# Side-chain replacements in a minibinder modelled against FliW

The starting design was a 72-residue minibinder that lay across the flagellar assembly factor FliW of *Brevibacillus fluminis*.

Target sequence: MGGGGSMLVQTPLFGEISIDREKVVTFQHGIPGFENEKQFVFLPMDDSLFTVMQSVTSSLHFIVVRPFQLFPDYDFEIPTSFVNQLEIKEPDEVVIYNIVVLHDDWKKSTVNMQAPIVINSRNGKGLQIVLNQYKIKQPLFPQSVQVKNG

Starting binder sequence: QLISPSELREQYLELLERTGFGSGASPEVLDRRDRAVARLAREGSAEMRAAAAMPGRVVRVTARGPYFVPRN

Predicted complex (target, then binder):
């Protein structure tokens, strides 16, 4: 009788796992392209920048990262209407993830910097915002092929 | 703080090994999501414009963490 108890989640990557219901993040309107997927859990991989964003109701999942260890100049505002929708009362409630697109050639993998996932860690509310100033396909790894001879 | 390129590569390769090739989200799923994001960005919305104009506190997010931005 802790805060809501546990639930079983079927995950392609980890099989069936037991999670605390308080860890579920609710996206009231889903996410772009998957508006009917409203509940996800974020499953860290040990000692890794990478995290699995797993639907609690389907097999849908994404690999995500926290961006600031990769992109120290990432800098954006969460507008007041979204602050209100997320019910953010203190800034330290805010957690940011960005979706990674893996590629057979690891050098071609990208991070979607245009559409960060914004979570209020206090109440488990999430949404995705769109930042026109950033790329959907930001290279995950530094681009070494553009070195000028000088 | 910052992850080095070599450490990132090591973690990426471990990710592939632990999760199998492709890591779960298919290219079609990822493309569908990226197209939806791109449509929202291109079309703009009344909600997003209203959100940008709404009076009240904004949260700015940087590598130093999130903070409230004072508004006049």
């Amino acid at each position: 009788m802790g805060g809501g108890g546990s639930m079983l989640v079927q995950t392609p990557l980890f099989g069936e796992i037991s999670i605390d219901r308080e860890k579920v993040v609710t996206f009231q309107h889903g996410i772009p392209g998957f508006e009917n997927e409203k509940q996800f859990v974020f499953l860290p991989m040990d000692d890794s920048l990478f995290t699995v964003m797993q639907s609690v109701t389907s097999s849908l999942h994404f690999i995500v990262v926290r961006p600031f260890q990769l992109f120290p100049d990432y800098d954006f505002e969460i507008p007041t209407s979204f602050v209100n929708q997320l019910e953010i009362k203190e800034p330290d409630e805010v957690v940011i993830y960005n979706i990674v697109v893996l590629h057979d050639d690891w050098k071609k993998s990208t991070v979607n910097m245009q559409a960060p996932i914004v979570i209020n860690s206090r109440n488990g509310k999430g949404l995705q915002i769109v930042l026109n100033q950033y790329k959907i396909k930001q290279p995950l790894f530094p681009q070494s092929v553009q070195v000028k001879n000088g | 703080q910052l992850i080095s390129p070599s450490e990132l590569r090591e973690q990426y390769l471990e990710l592939l090994e632990r999760t199998g090739f492709g890591s779960g989200a298919s290219p079609e799923v990822l493309d569908r999501r990226d197209r939806a994001v791109a449509r929202l960005a291109r079309e703009g919305s009344a909600e997003m414009r209203a959100a940008a104009a709404m009076p009240g506190r904004v949260v700015r997010v940087t590598a130093r963490g999130p903070y409230f931005v004072p508004r006049n």

The binder's first helix set Leu8, Tyr12 and Leu15 against a hydrophobic patch around target Phe50. Its second helix crossed target Pro32, Phe34 and Phe62, and its first strand paired with the target strand running from Phe76 to Ile78.

All structures were computed, and every statement about binding is a prediction from a modelled interface, not a measurement. Each mutant was made from the best design so far, called the reference, and its replacements were carried forward only if it ranked better.

## 1. Positions 2 and 33

With phenylalanine in place of Leu2 and aspartate in place of Arg33, predicted affinity was essentially unchanged. Phe2 kept leucine's contacts with target Gln69 and Pro72. The short Asp33 lost arginine's hydrogen bonds to target Gln128 and the Ala115 backbone, suggesting that these brought little net benefit.

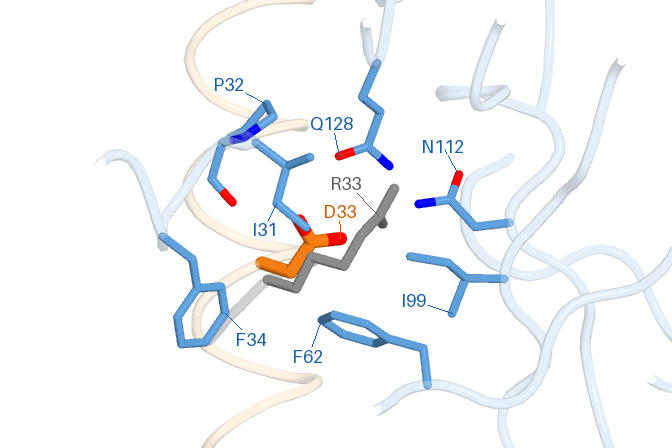
Aspartate in place of Arg33 near target Phe62, Ile99 and Gln128, with the old side chain gray, the new one orange and target residues blue. Dashes in these pictures mark polar contacts in a single prediction; the discussion ignores those that don't recur across predictions.

## 2. Positions 60 and 63

Lysine in place of Arg60, with valine in place of Ala63, ranked far worse. Lys60 kept the salt bridge to target Asp75 but no longer rested against Glu77, while Val63 still met target Phe68 and Pro72. Such modest contact changes did not explain so large a drop.

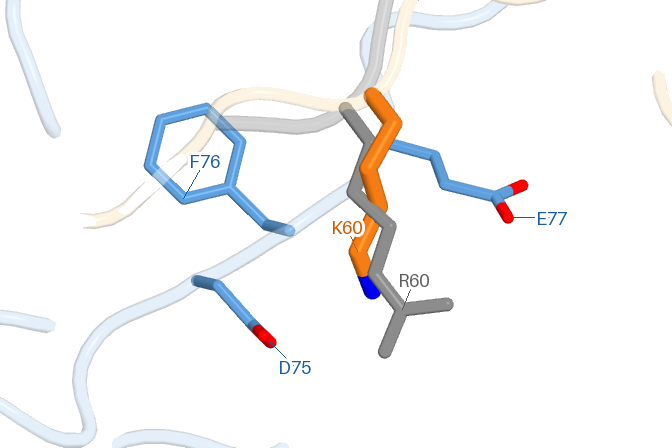
Lysine in place of Arg60, with target Asp75, Phe76 and Glu77.

## 3. Positions 37 and 61

Isoleucine in place of both Val37 and Val61 left the ranking about level. Ile37 traded target Gln114 for Val130. Ile61 preserved the strand pairing and additionally reached target Val94. Both hydrophobic sites apparently had room for an extra carbon without rewarding it.

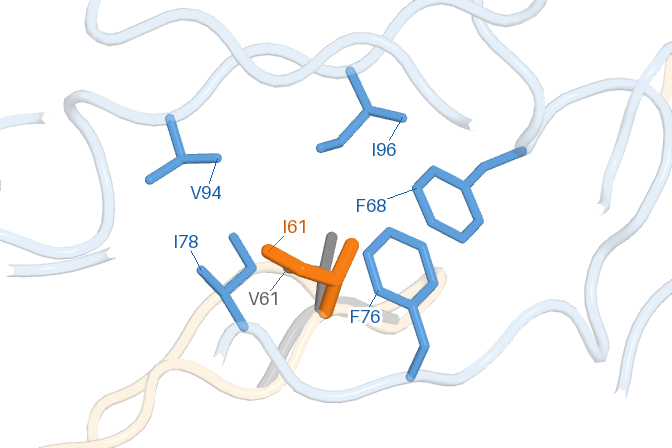
Isoleucine in place of Val61, among target Phe68, Phe76, Ile78, Val94 and Ile96.

## 4. Positions 9 and 67

Predicted binding held steady with lysine in place of Arg9 and arginine in place of Tyr67. Lys9 stayed against target Trp106 but lost Phe141. Position 67 only grazed target Pro91 in either form, which probably explained its tolerance.

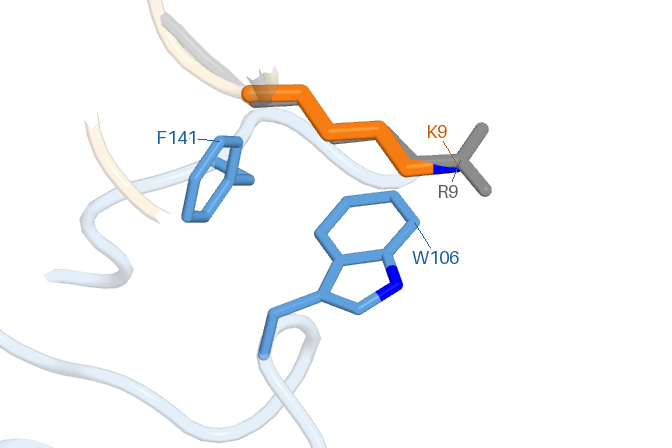
Lysine in place of Arg9, with target Trp106 and Phe141.

## 5. Positions 61 and 62

Asparagine in place of Val61 and isoleucine in place of Thr62 were expected to reduce affinity. Valine had nestled among target Phe68, Phe76, Ile78 and Ile96; the polar asparagine lost that packing and the backbone hydrogen bond to Phe76. Ile62 left target Asp75 for Ile78 and Val94. Disrupted strand pairing was a plausible cause, although neither replacement was tested alone.

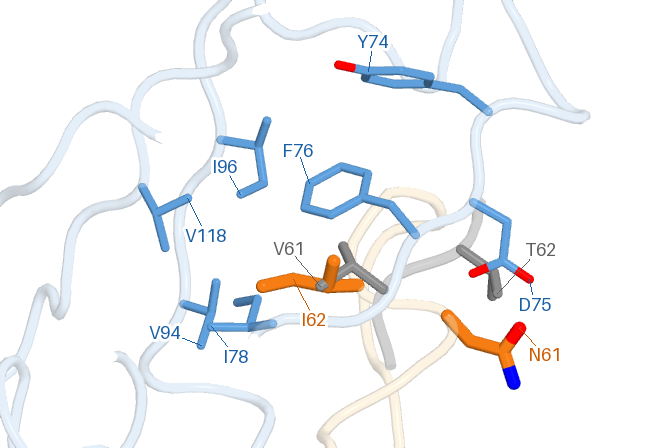
Asparagine in place of Val61 and isoleucine in place of Thr62, near target Phe76, Ile78, Val94 and Ile96.

## 6. Positions 34 and 52

The mutant with serine in place of Asp34 and lysine in place of Ala52 ranked alongside the reference. Ser34 lost aspartate's hydrogen bond to target Asn112 and most of its contact with Ile136. The longer Lys52 settled against target Pro79, possibly compensating.

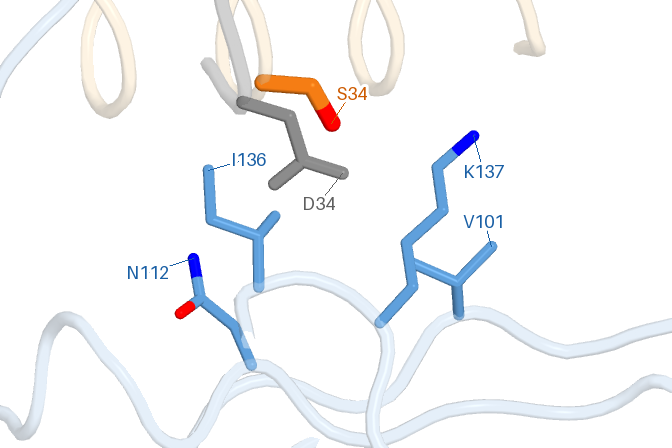
Serine in place of Asp34, near target Asn112, Ile136 and Lys137.

## 7. Positions 23 and 48

Methionine in place of Ser23 and serine in place of Met48 made little difference to predicted affinity. Position 23 exchanged a backbone hydrogen bond to target His61 for hydrophobic contact with Leu102. Met48 had merely brushed target Val130, so shortening it removed little.

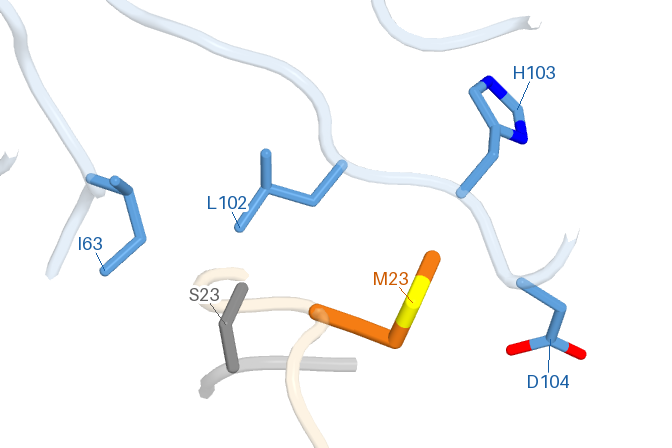
Methionine in place of Ser23, near target Leu102, His103 and Asp104.

## 8. Positions 12 and 41

With phenylalanine in place of Tyr12 and valine in place of Ala41, predicted binding was comparable. Removing the hydroxyl eliminated hydrogen bonds to target Ser109 and the His103 backbone, but the ring stayed among Phe50, Leu102, Trp106, Leu140 and Phe141. Ring burial may have mattered more than the hydroxyl, although Val41's new packing on target Gln114 and Val130 could have masked a loss.

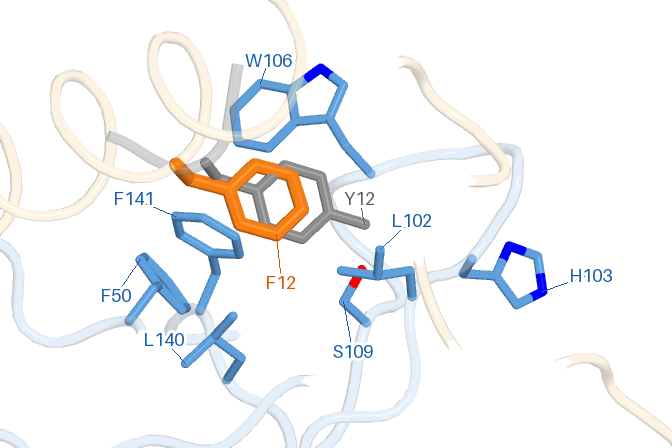
Phenylalanine in place of Tyr12, among target Phe50, Leu102, Trp106 and Ser109.

## 9. Positions 33 and 37

Glutamine in place of Arg33, with alanine in place of Val37, ranked better and became the reference. Gln33 retained the hydrogen bond to target Gln128 and lay against Phe34, giving up Phe62, Ile99 and Ala115. Ala37 lost most of valine's packing around target Pro32. A neutral amide may have suited this largely nonpolar site better than charged arginine or aspartate, but the two replacements were not separated here.

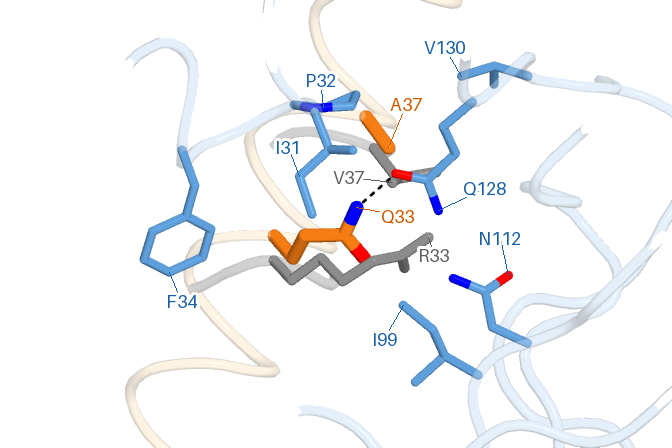
Glutamine in place of Arg33 and alanine in place of Val37, near target Pro32, Phe34, Gln128 and Val130.

## 10. Positions 37 and 66

Predicted affinity was higher with valine in place of Ala37 and tyrosine in place of Pro66, and this mutant became the reference, retaining Gln33. The restored valine packed against target Pro32, Gln114, Ala115, Val130 and Ile136. Tyr66 added target Phe68 to proline's contacts with Pro91 and Val94. Binder Asp34 also gained a salt bridge to target Lys137, and binder Ala51 met target Pro79 and Phe82. Either replacement could have driven the improvement.

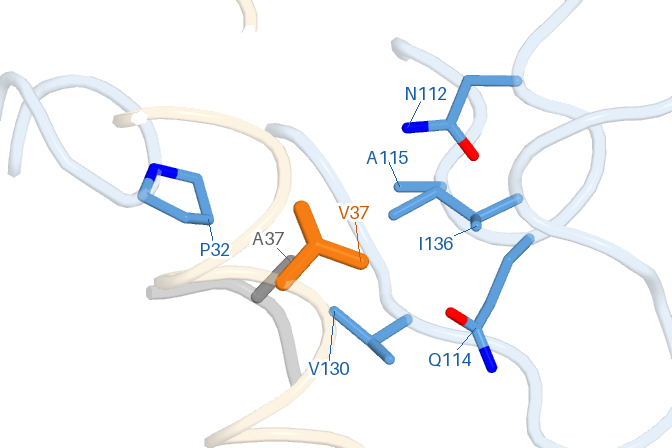
Valine in place of Ala37, among target Pro32, Gln114, Ala115, Val130 and Ile136.

## 11. Positions 51 and 56

Valine in place of Ala51 and glutamine in place of Gly56 gave weaker predicted binding. Val51 lost contact with target Pro79 and Phe82, and Gln56 touched target Thr80 without glycine's backbone hydrogen bond to it. Binder Met54 also came away from target Thr80 and Ser81. Added bulk, or the loss of glycine's conformational freedom, may have displaced this segment.

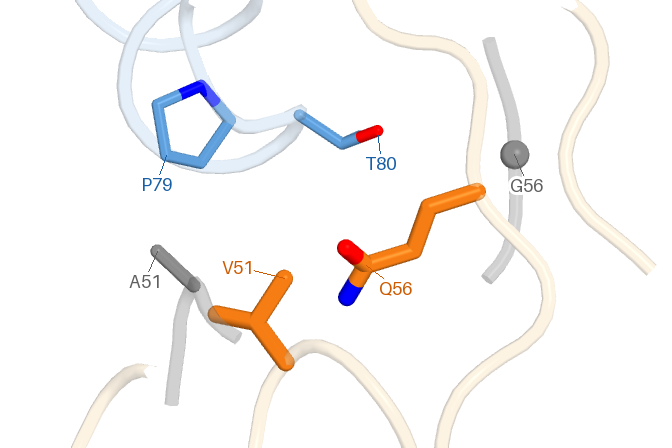
Valine in place of Ala51 and glutamine in place of Gly56, near target Pro79 and Thr80, with the old binder laid onto the new pose.

## 12. Positions 32 and 64

The ranking scarcely moved with glutamine in place of both Arg32 and Arg64. Gln32 reproduced arginine's hydrogen bond to the target Gly33 backbone and its packing on Gly33 and Phe34, so a charge seemed unnecessary. Position 64 remained peripheral, just skimming target Pro72.

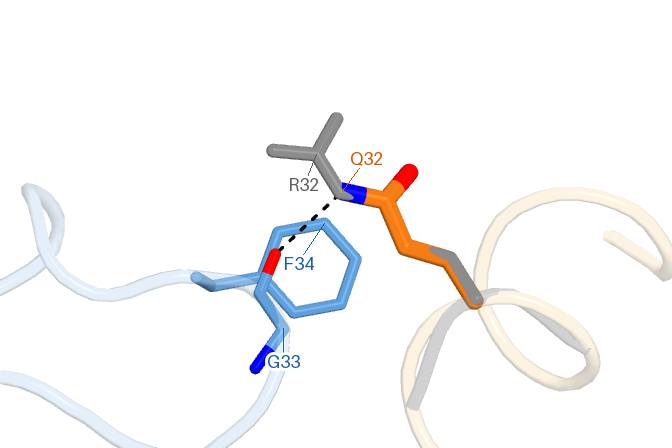
Glutamine in place of Arg32, with target Gly33 and Phe34.

## 13. Positions 66 and 67

Alanine in place of Tyr66, with arginine in place of Tyr67, was expected to leave affinity much the same. Ala66 lost target Phe68 but still met Pro91 and Val94, and Arg67 stayed marginal. The ring at 66 thus seemed dispensable, suggesting that the gain in mutant 10 came from restoring Val37 or removing proline.

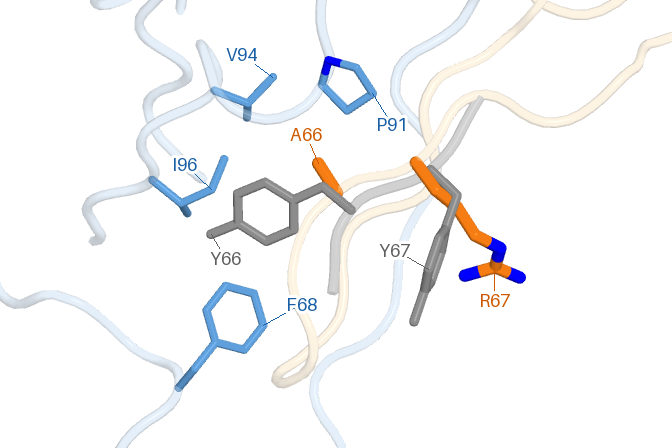
Alanine in place of Tyr66 and arginine in place of Tyr67, near target Phe68, Pro91 and Val94.

## 14. Positions 21 and 27

Tyrosine in place of Phe21 and arginine in place of Pro27 produced no clear change in predicted binding. Tyr21 extended the ring's contact from target Asp104 to Leu102 and His103, while Arg27 came only lightly against His103. More contact with this loop brought no evident advantage.

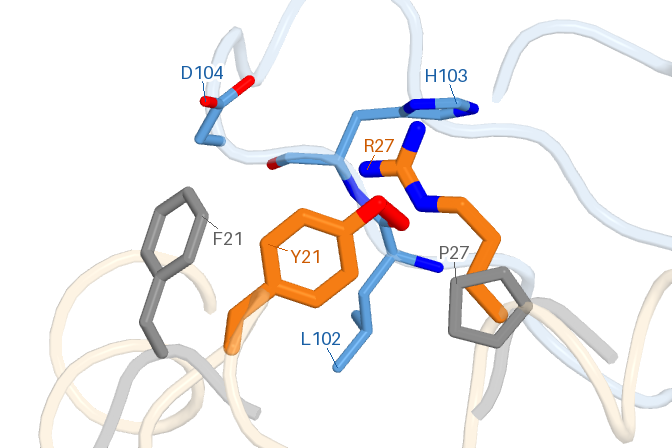
Tyrosine in place of Phe21 and arginine in place of Pro27, near target Leu102, His103 and Asp104.

## 15. Positions 9 and 47

The reference was matched in rank by leucine in place of both Arg9 and Glu47. Leu9 covered target Trp106 and Phe141 as arginine had, implying that nonpolar contact sufficed. Leu47 gave up glutamate's packing on target Phe82 and hydrogen bond to Gln85 at no apparent net cost.

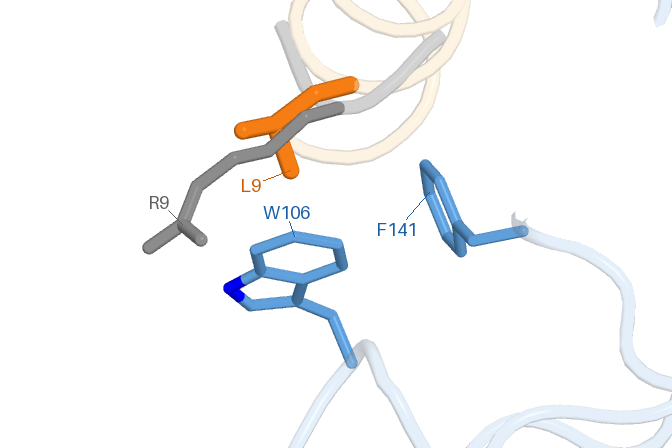
Leucine in place of Arg9, with target Trp106 and Phe141.

## 16. Positions 63 and 66

Predicted affinity stayed similar with arginine in place of both Ala63 and Tyr66. Arg63 kept contact with target Phe68 and Pro72, so size alone at 63 was unlikely to explain mutant 2. Binder Arg66 lost target Phe68 and approached the target's own Arg66, a repulsion perhaps offset by a new hydrogen bond to the target Val94 backbone.

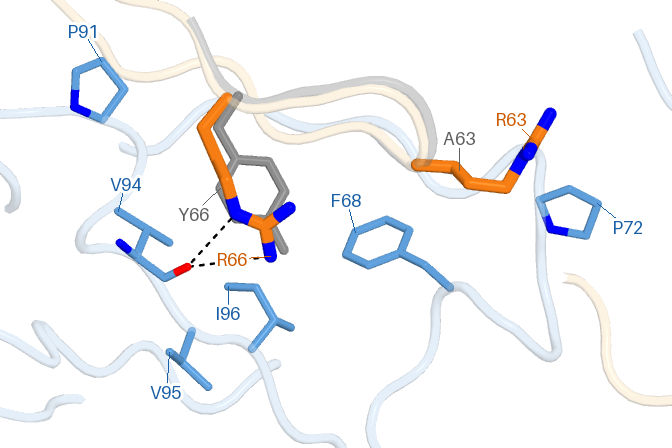
Arginine in place of Ala63 and Tyr66, near target Phe68, Pro72, Pro91 and Val94.

## 17. Positions 9 and 34

Glutamate in place of both Arg9 and Asp34 ranked neither better nor worse. Glu9 lost target Phe141 but remained against Trp106, again suggesting that charge mattered little there. Glu34 preserved both the packing on target Ile136 and the salt bridge to Lys137.

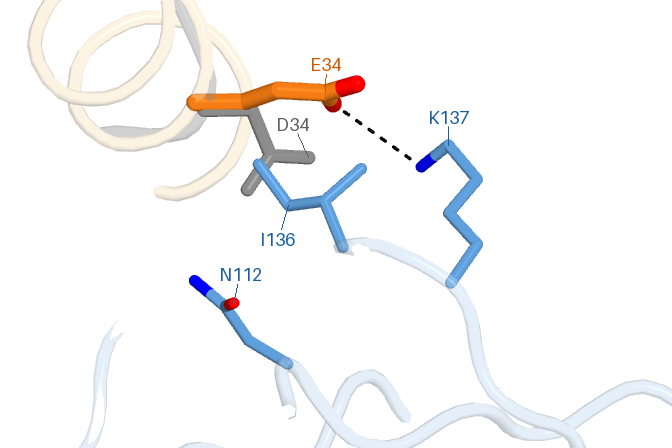
Glutamate in place of Asp34, near target Asn112, Ile136 and Lys137.

## The resulting design and what FliW favored

The best design was mutant 10, which ranked far better than the start and had a confidently predicted interface. It differed only by glutamine in place of Arg33 and tyrosine in place of Pro66.

Final binder sequence: QLISPSELREQYLELLERTGFGSGASPEVLDRQDRAVARLAREGSAEMRAAAAMPGRVVRVTARGYYFVPRN

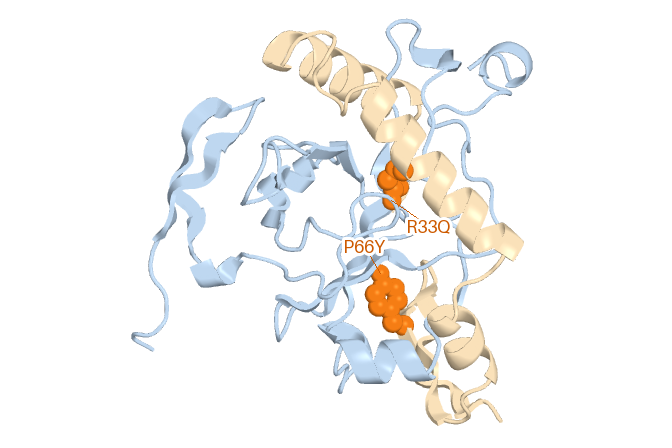
The final complex, with the target pale blue, the binder pale orange and side chains that differ from the start as orange spheres.

On the binder's first helix, the predictions favored an aromatic ring at 12, flanked by the untested Leu8 and Leu15, over the patch around target Phe50. On the second, they favored neutral glutamine at 33, hydrogen bonded to target Gln128, and a branched hydrophobic residue at 37 against target Pro32 and Ile136. On the first strand, they favored valine or isoleucine at 61, with backbone pairing to target Phe76 and Ile78 intact. Binder positions 9, 32, 34, 66 and 67 accepted varied chemistry.

The replacements to avoid came in pairs, so individual blame remained uncertain: asparagine at 61 with isoleucine at 62, larger residues at 51 and 56, and above all lysine at 60 with valine at 63. The predictions therefore favored keeping binder Arg60 beside target Asp75 and Glu77, and small binder residues, Ala51 and Gly56, beside target Pro79 and Thr80.